# Tuning a nanobody against a sigma-70 region 4 protein

The target is an RNA polymerase sigma-70 region 4 domain-containing protein: MTREKLEEYKSKKDEIHELQQKLQHLGEGDSLIGNDVILDYQTGYPRPQSIVGYDYLKEQHLKNKWQHNLDKLTVECIEVELWIEEIPDSLTRRIFRMRYIDGKSQEEVGKAVHMSQSNVSRKIENYINLHKMHKKV

The starting binder is a nanobody (VHH) of 118 residues: EVQLVESGGGLVQPGGSLTLSCAASGFTFPPLLMAWYRQAPGKKRELVAGVTILGLTYYMDSVKGRFTISRDNAKNSVYLQMNSLRAEDTAVYYCAAGNIVDLSKPYWGQGTLVTVSS

Residues are numbered sequentially along each chain, without an antibody numbering scheme. The site is helical, and its central stretch runs from target Asn64 to Glu86, mixing polar residues such as Gln67 and Asp71 with hydrophobic ones such as Leu70, Val75 and Ile78. Target residues from Tyr9 to Gln20 lie alongside.

All structures and binding changes here come from computer predictions, and none has been measured at the bench. Each variant is compared with the baseline, the best design so far, which at first is the starting binder.

## 1. Ile53Asn/Leu103Asn

Binder Ile53 in CDR2 rests against target Gln67, and its backbone hydrogen-bonds to Asp71. Binder Leu103 in CDR3 only grazes target Ile78 and Glu81. Can Ile53Asn/Leu103Asn be regarded as beneficial for engaging the target?

No, it is predicted to be detrimental. The variant has no reliable pose, so the contacts cannot say which mutation is responsible.

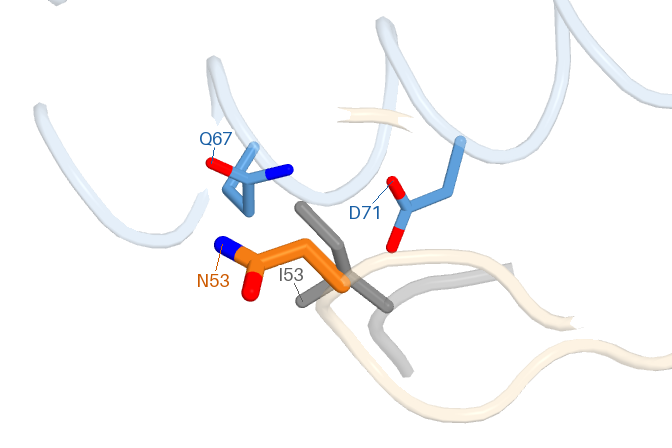
Ile53Asn is shown near target Gln67 and Asp71, with the old side chain gray, the new one orange and target residues blue. Each close-up shows one of several predicted models, with close polar atoms joined by dashes; the description keeps to bonds found in a majority of the models.

## 2. Leu32His/Ile53Thr

Binder Leu32 in CDR1 lies against target Leu70, while binder Ile53 meets target Gln67 and Asp71. Does Leu32His/Ile53Thr hurt binding?

No, predicted binding is essentially unchanged, and the baseline stays. His32 contacts target Leu70 and Asp71 and hydrogen-bonds to Thr74. These gains may offset the looser fit of Thr53 and the packing lost by binder Phe29 and Tyr58.

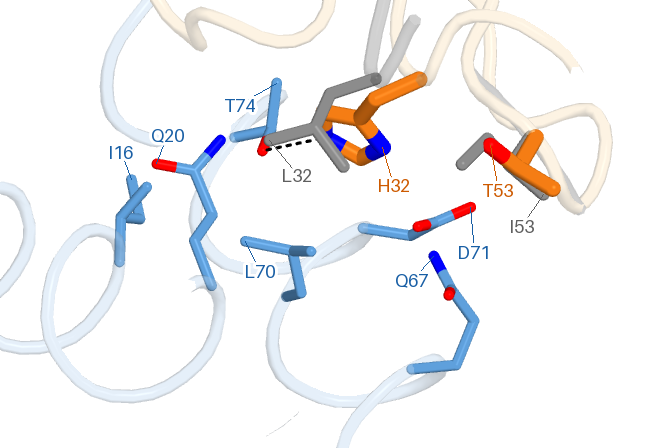
Leu32His/Ile53Thr is shown with target Gln67, Leu70, Asp71 and Thr74.

## 3. Thr57Pro

Binder Thr57 in CDR2 has no lasting contact with the target. Is the Thr57Pro variant a stronger binder than the baseline?

No, it is computed to be equivalent and is not kept. Pro57 brushes target Val75, while binder Ile53 loses its backbone hydrogen bond to target Asp71, suggesting that this bond is dispensable.

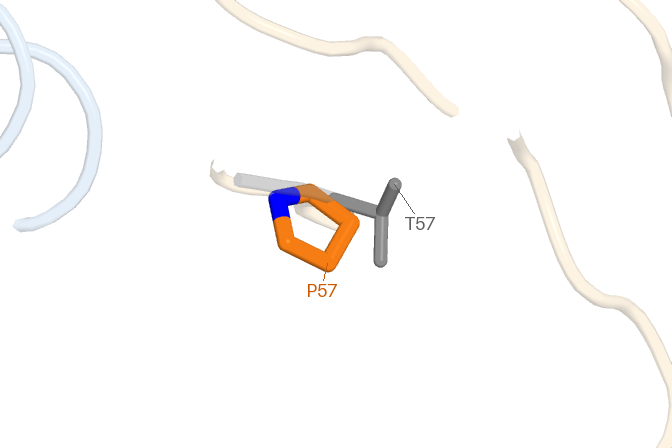
Thr57Pro is shown with no target residue near enough to draw.

## 4. Leu54Val/Ile100Leu

Binder Leu54 in CDR2 nestles against target Gln67, His68 and Asp71, with a backbone hydrogen bond to Asp71. Binder Ile100 in CDR3 touches target His17. Can Leu54Val/Ile100Leu be considered beneficial?

No, it is modelled as detrimental, and no dependable pose emerges. Valine may be too short to replace leucine, though this pair alone cannot establish that.

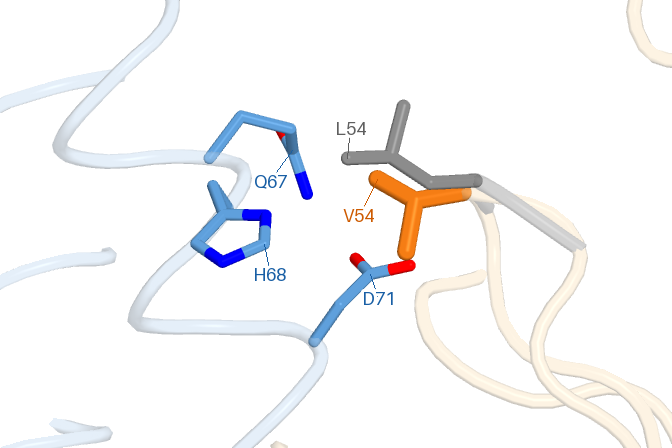
Leu54Val is laid onto the earlier design's pose beside target Gln67, His68 and Asp71.

## 5. Thr52Tyr/Ile100Asp

Binder Thr52 in CDR2 hydrogen-bonds to target Asp71 and fits against both it and Thr74. Binder Ile100 leans on target His17. Does Thr52Tyr/Ile100Asp hurt binding?

Yes, it is expected to hurt, and the binder's placement becomes uncertain. Tyrosine may crowd the space that threonine fills, or aspartate may bring an unwelcome charge to a partly hydrophobic surface.

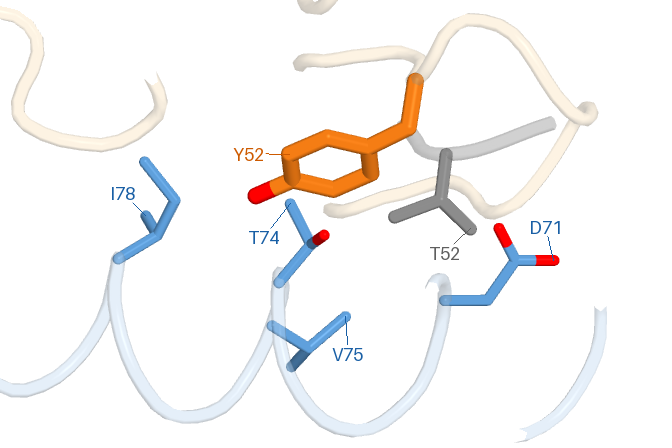
Thr52Tyr is shown with target Asp71, Thr74, Val75 and Ile78.

## 6. Leu54Gln

Binder Leu54, which covers target Gln67, His68 and Asp71, now changes alone. Is the Leu54Gln variant a stronger binder than the baseline?

No, it is predicted to be weaker. There is no trustworthy pose to inspect, but this baseline may depend on leucine's hydrophobic packing to hold it in place.

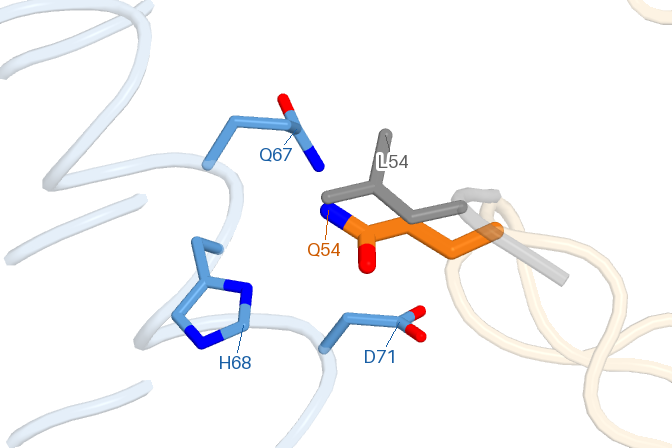
Leu54Gln is shown with target Gln67, His68 and Asp71.

## 7. Ile53Ser

Binder Ile53 offers its side chain to target Gln67 and its backbone to Asp71. Can Ile53Ser be regarded as beneficial?

No, it is computed to be detrimental, with no settled pose. Threonine is tolerated in variant 2, while the asparagine-bearing variant 1 loses ground, so a β-branched side chain with some nonpolar surface may matter here.

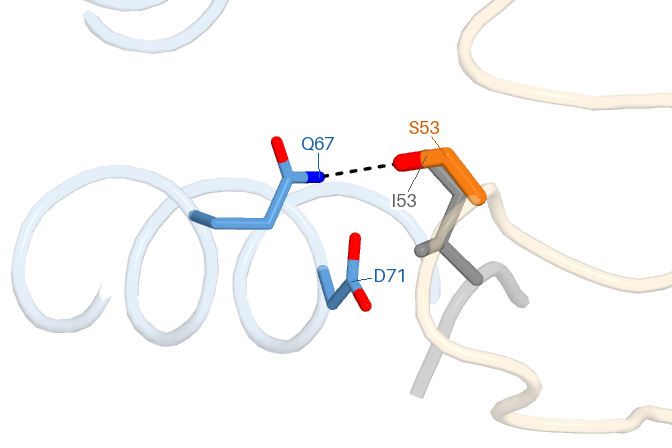
Ile53Ser is shown with target Gln67 and Asp71.

## 8. Ile100Leu

Binder Ile100 sits against target His17. Does Ile100Leu alone hurt binding?

No, modelled binding is essentially unchanged, and the baseline stays. Leucine, similar in size and chemistry, keeps the same contact. This points to Leu54Val as the likelier problem in variant 4.

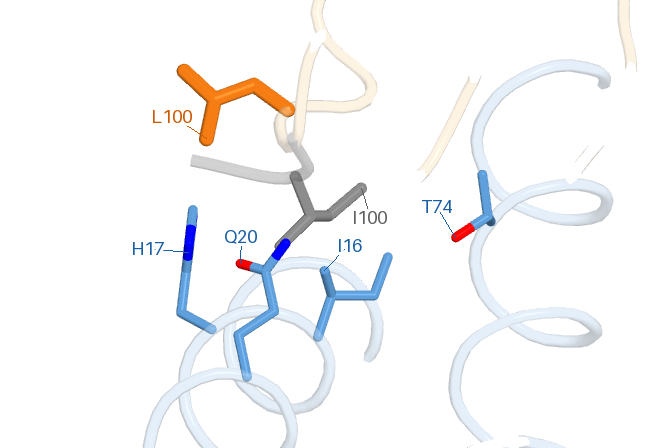
Ile100Leu is shown with target Ile16, His17, Gln20 and Thr74.

## 9. Leu54Gln/Ile100Tyr

Binder Leu54 contacts target Gln67, His68 and Asp71, and binder Ile100 contacts target His17. Is the Leu54Gln/Ile100Tyr variant a stronger binder than the baseline?

Yes, it is predicted to be stronger and becomes the baseline. Gln54 preserves leucine's contacts. Tyr100 settles among target Lys13, Ile16, Thr74, Cys77 and Ile78 and hydrogen-bonds to Glu81. Binder Phe29 and Leu33 lose packing, and binder Ile53 loses its backbone hydrogen bond.

Only Tyr100 separates this design from variant 6, so it earns the credit. Its ring probably bridges the two helical stretches while its hydroxyl reaches the carboxylate.

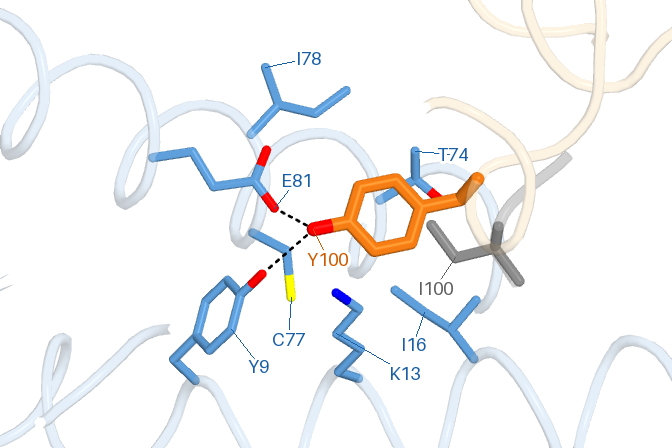
Ile100Tyr is shown with target Tyr9, Lys13, Ile16, Thr74, Cys77, Ile78 and Glu81.

## 10. Ile53Asn/Gln54Ser

Binder Ile53 and Gln54 both touch target Gln67, and Gln54 also reaches target His68 and Asp71. Can Ile53Asn/Gln54Ser be counted as beneficial?

No, it is predicted to be highly detrimental, leaving no reliable pose. Changing both neighbors may strip too much packing surface from CDR2.

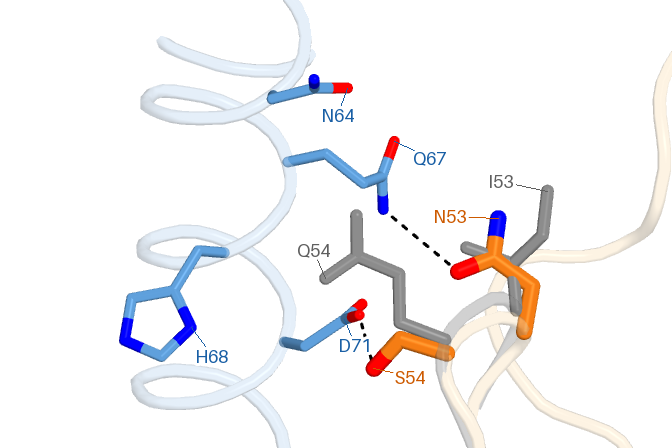
Ile53Asn/Gln54Ser is shown with target Asn64, Gln67, His68 and Asp71.

## 11. Leu32Tyr/Leu33Phe

In CDR1, binder Leu32 rests on target Leu70, and binder Leu33 skims target Thr74 and Ile78. Does Leu32Tyr/Leu33Phe hurt binding?

Yes, it hurts computed binding badly. The binder cannot be placed with confidence, so crowding by two adjacent aromatic rings is only a plausible explanation.

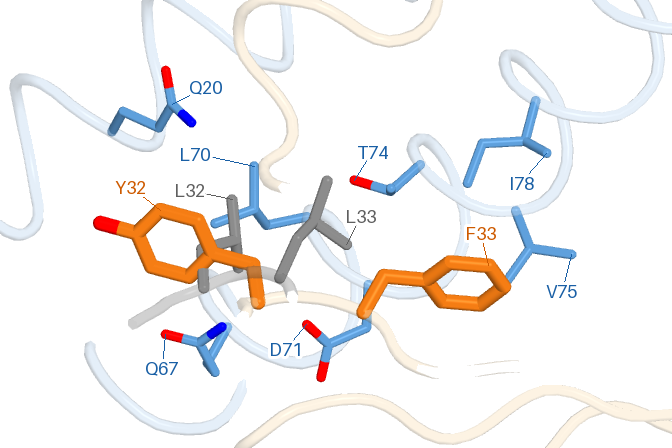
Leu32Tyr/Leu33Phe is shown with target Leu70, Asp71, Thr74 and Ile78.

## 12. Leu32Gln

Binder Leu32 makes a hydrophobic contact with target Leu70. Is the Leu32Gln variant a stronger binder than the baseline?

Yes, it is modelled as stronger and is carried forward. Gln32 only lightly touches target Gln67, Leu70 and Asp71, but binder Tyr100 gains packing against target Glu81, as does binder Val101 against target Gln20. A flexible polar side chain here may let CDR3 settle closer.

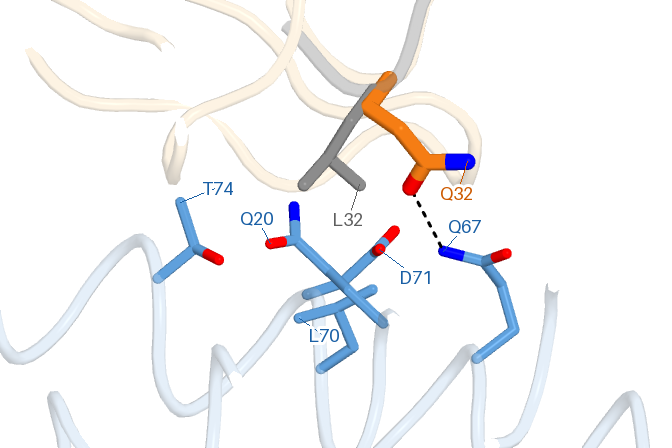
Leu32Gln is shown with target Gln20, Gln67, Leu70, Asp71 and Thr74.

## 13. Leu56Thr/Tyr58Pro

In CDR2, binder Leu56 spans target Asp71, Lys72 and Val75, while binder Tyr58 covers target Val75 and Ile78. Can Leu56Thr/Tyr58Pro be regarded as beneficial?

No, it is expected to be strongly detrimental. Thr56 retains only target Val75, while Pro58 keeps both of tyrosine's partners. Binder Gln32 gains a hydrogen bond to target Asp71, and binder Thr52 gains contact with target Thr74. The contacts hardly explain so large a drop, which may reflect threonine's shorter reach or backbone strain from proline.

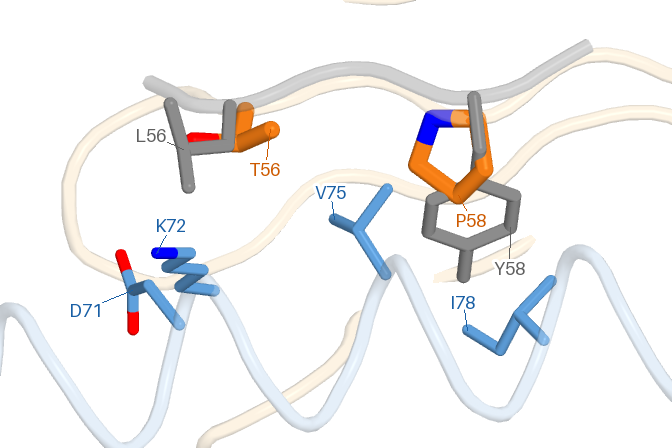
Leu56Thr/Tyr58Pro is shown with target Asp71, Lys72, Val75 and Ile78.

## 14. Met34Phe/Tyr58Val

Binder Met34 in CDR1 makes no consistent target contact, and binder Tyr58 lies over target Val75 and Ile78. Does Met34Phe/Tyr58Val hurt binding?

No, it is predicted to help, and both mutations join the baseline. Val58 touches target Ile78, while Phe34 stays out of the interface. Binder Thr52 gains packing against target Thr74, and binder Val101 loses it against target Gln20. Phenylalanine may firm up the nanobody's interior, or compact valine may fit the helix better, but neither is tested alone.

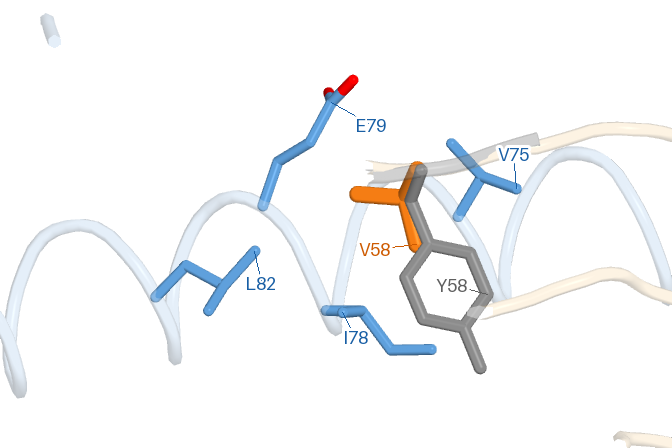
Tyr58Val is shown with target Val75, Ile78, Glu79 and Leu82.

## 15. Gln32Tyr/Gln54Ser

Binder Gln32 now hydrogen-bonds to target Gln67 and touches Leu70. Binder Gln54 lies against target Gln67 and Asp71, with its backbone bonded to the latter. Is the Gln32Tyr/Gln54Ser variant a stronger binder than the baseline?

No, it is computed to be weaker. Tyr32 hydrogen-bonds to target Gln67 and Asp71, and Ser54 adds a bond to Asp71 but gives up glutamine's packing. Binder Tyr100 loses target Ile16 and Cys77, and binder Thr52 loses target Thr74. The extra hydrogen bonds apparently do not repay the lost packing.

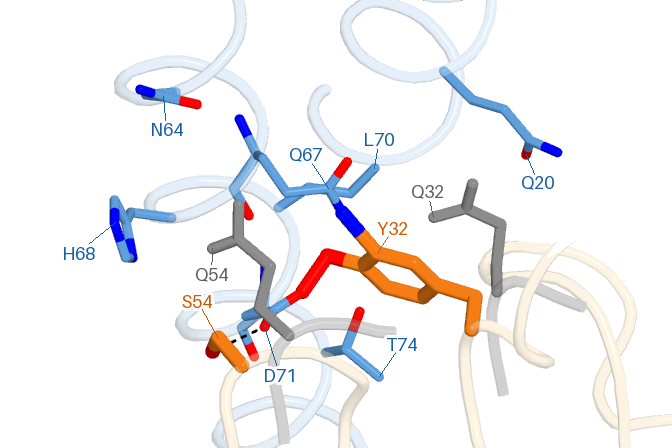
Gln32Tyr/Gln54Ser is shown with target Gln67, His68, Leu70 and Asp71.

## 16. Leu33Glu/Asn99Leu

Binder Leu33 presses against target Ile78, while binder Asn99 in CDR3 just reaches target Gln20. Can Leu33Glu/Asn99Leu be considered beneficial?

No, it is predicted to be severely detrimental, with no dependable pose. A charge beside hydrophobic target Ile78 is a likely cost, though Asn99Leu may also disturb its loop.

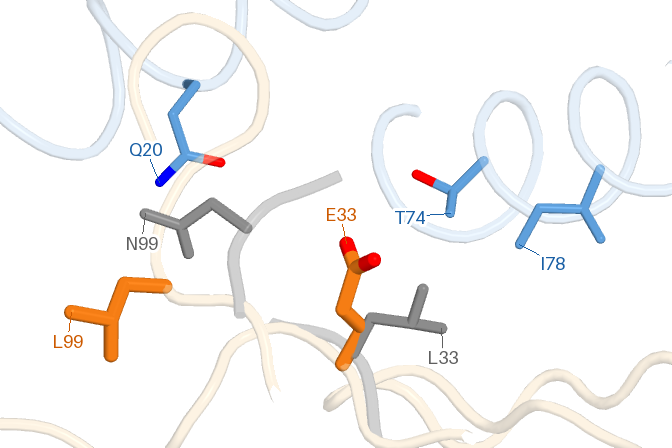
Leu33Glu/Asn99Leu is laid onto the earlier design's pose beside target Gln20, Thr74 and Ile78.

## What this target wants from a binder

The best design is variant 14, which carries Leu32Gln/Met34Phe/Leu54Gln/Tyr58Val/Ile100Tyr. It is predicted to bind far better than the starting design, with a confidently modelled interface.

Its sequence is: EVQLVESGGGLVQPGGSLTLSCAASGFTFPPQLFAWYRQAPGKKRELVAGVTIQGLTVYMDSVKGRFTISRDNAKNSVYLQMNSLRAEDTAVYYCAAGNYVDLSKPYWGQGTLVTVSS

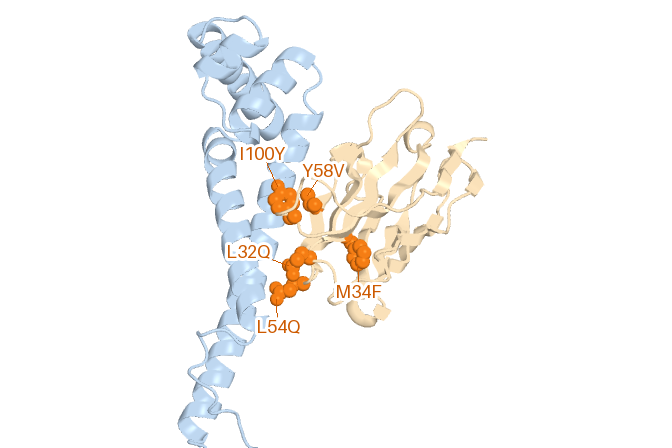
The whole final complex shows the target in pale blue and the binder in pale orange, with side chains that differ from the start as orange spheres.

The predictions most clearly favor tyrosine at binder position 100. In the final model it packs between the helical stretches and hydrogen-bonds to target Tyr9 and Glu81, while binder Val101 covers target Ile16 and His17.

Around target Gln67 and Asp71, they favor a small hydrogen-bonding threonine at binder position 52, a β-branched residue at 53 and a flexible glutamine at 32. Binder position 54 seems to need reach, supplied by leucine or, with Tyr100 present, glutamine. The favored design also keeps nonpolar side chains along the helix: binder Leu56 against target Asp71 and Lys72, binder Leu33 and Val58 against target Ile78, and the binder's framework Leu47 against target Leu82.

The predictions disfavor serine at binder position 53. Paired mutations, where blame is less certain, also argue against asparagine at 53, shorter residues at 54 or 56, tyrosine at 32 or 52, proline at 58, and acidic residues at 33 or 100. Overall, they favor preserving close packing over trading it for extra hydrogen bonds.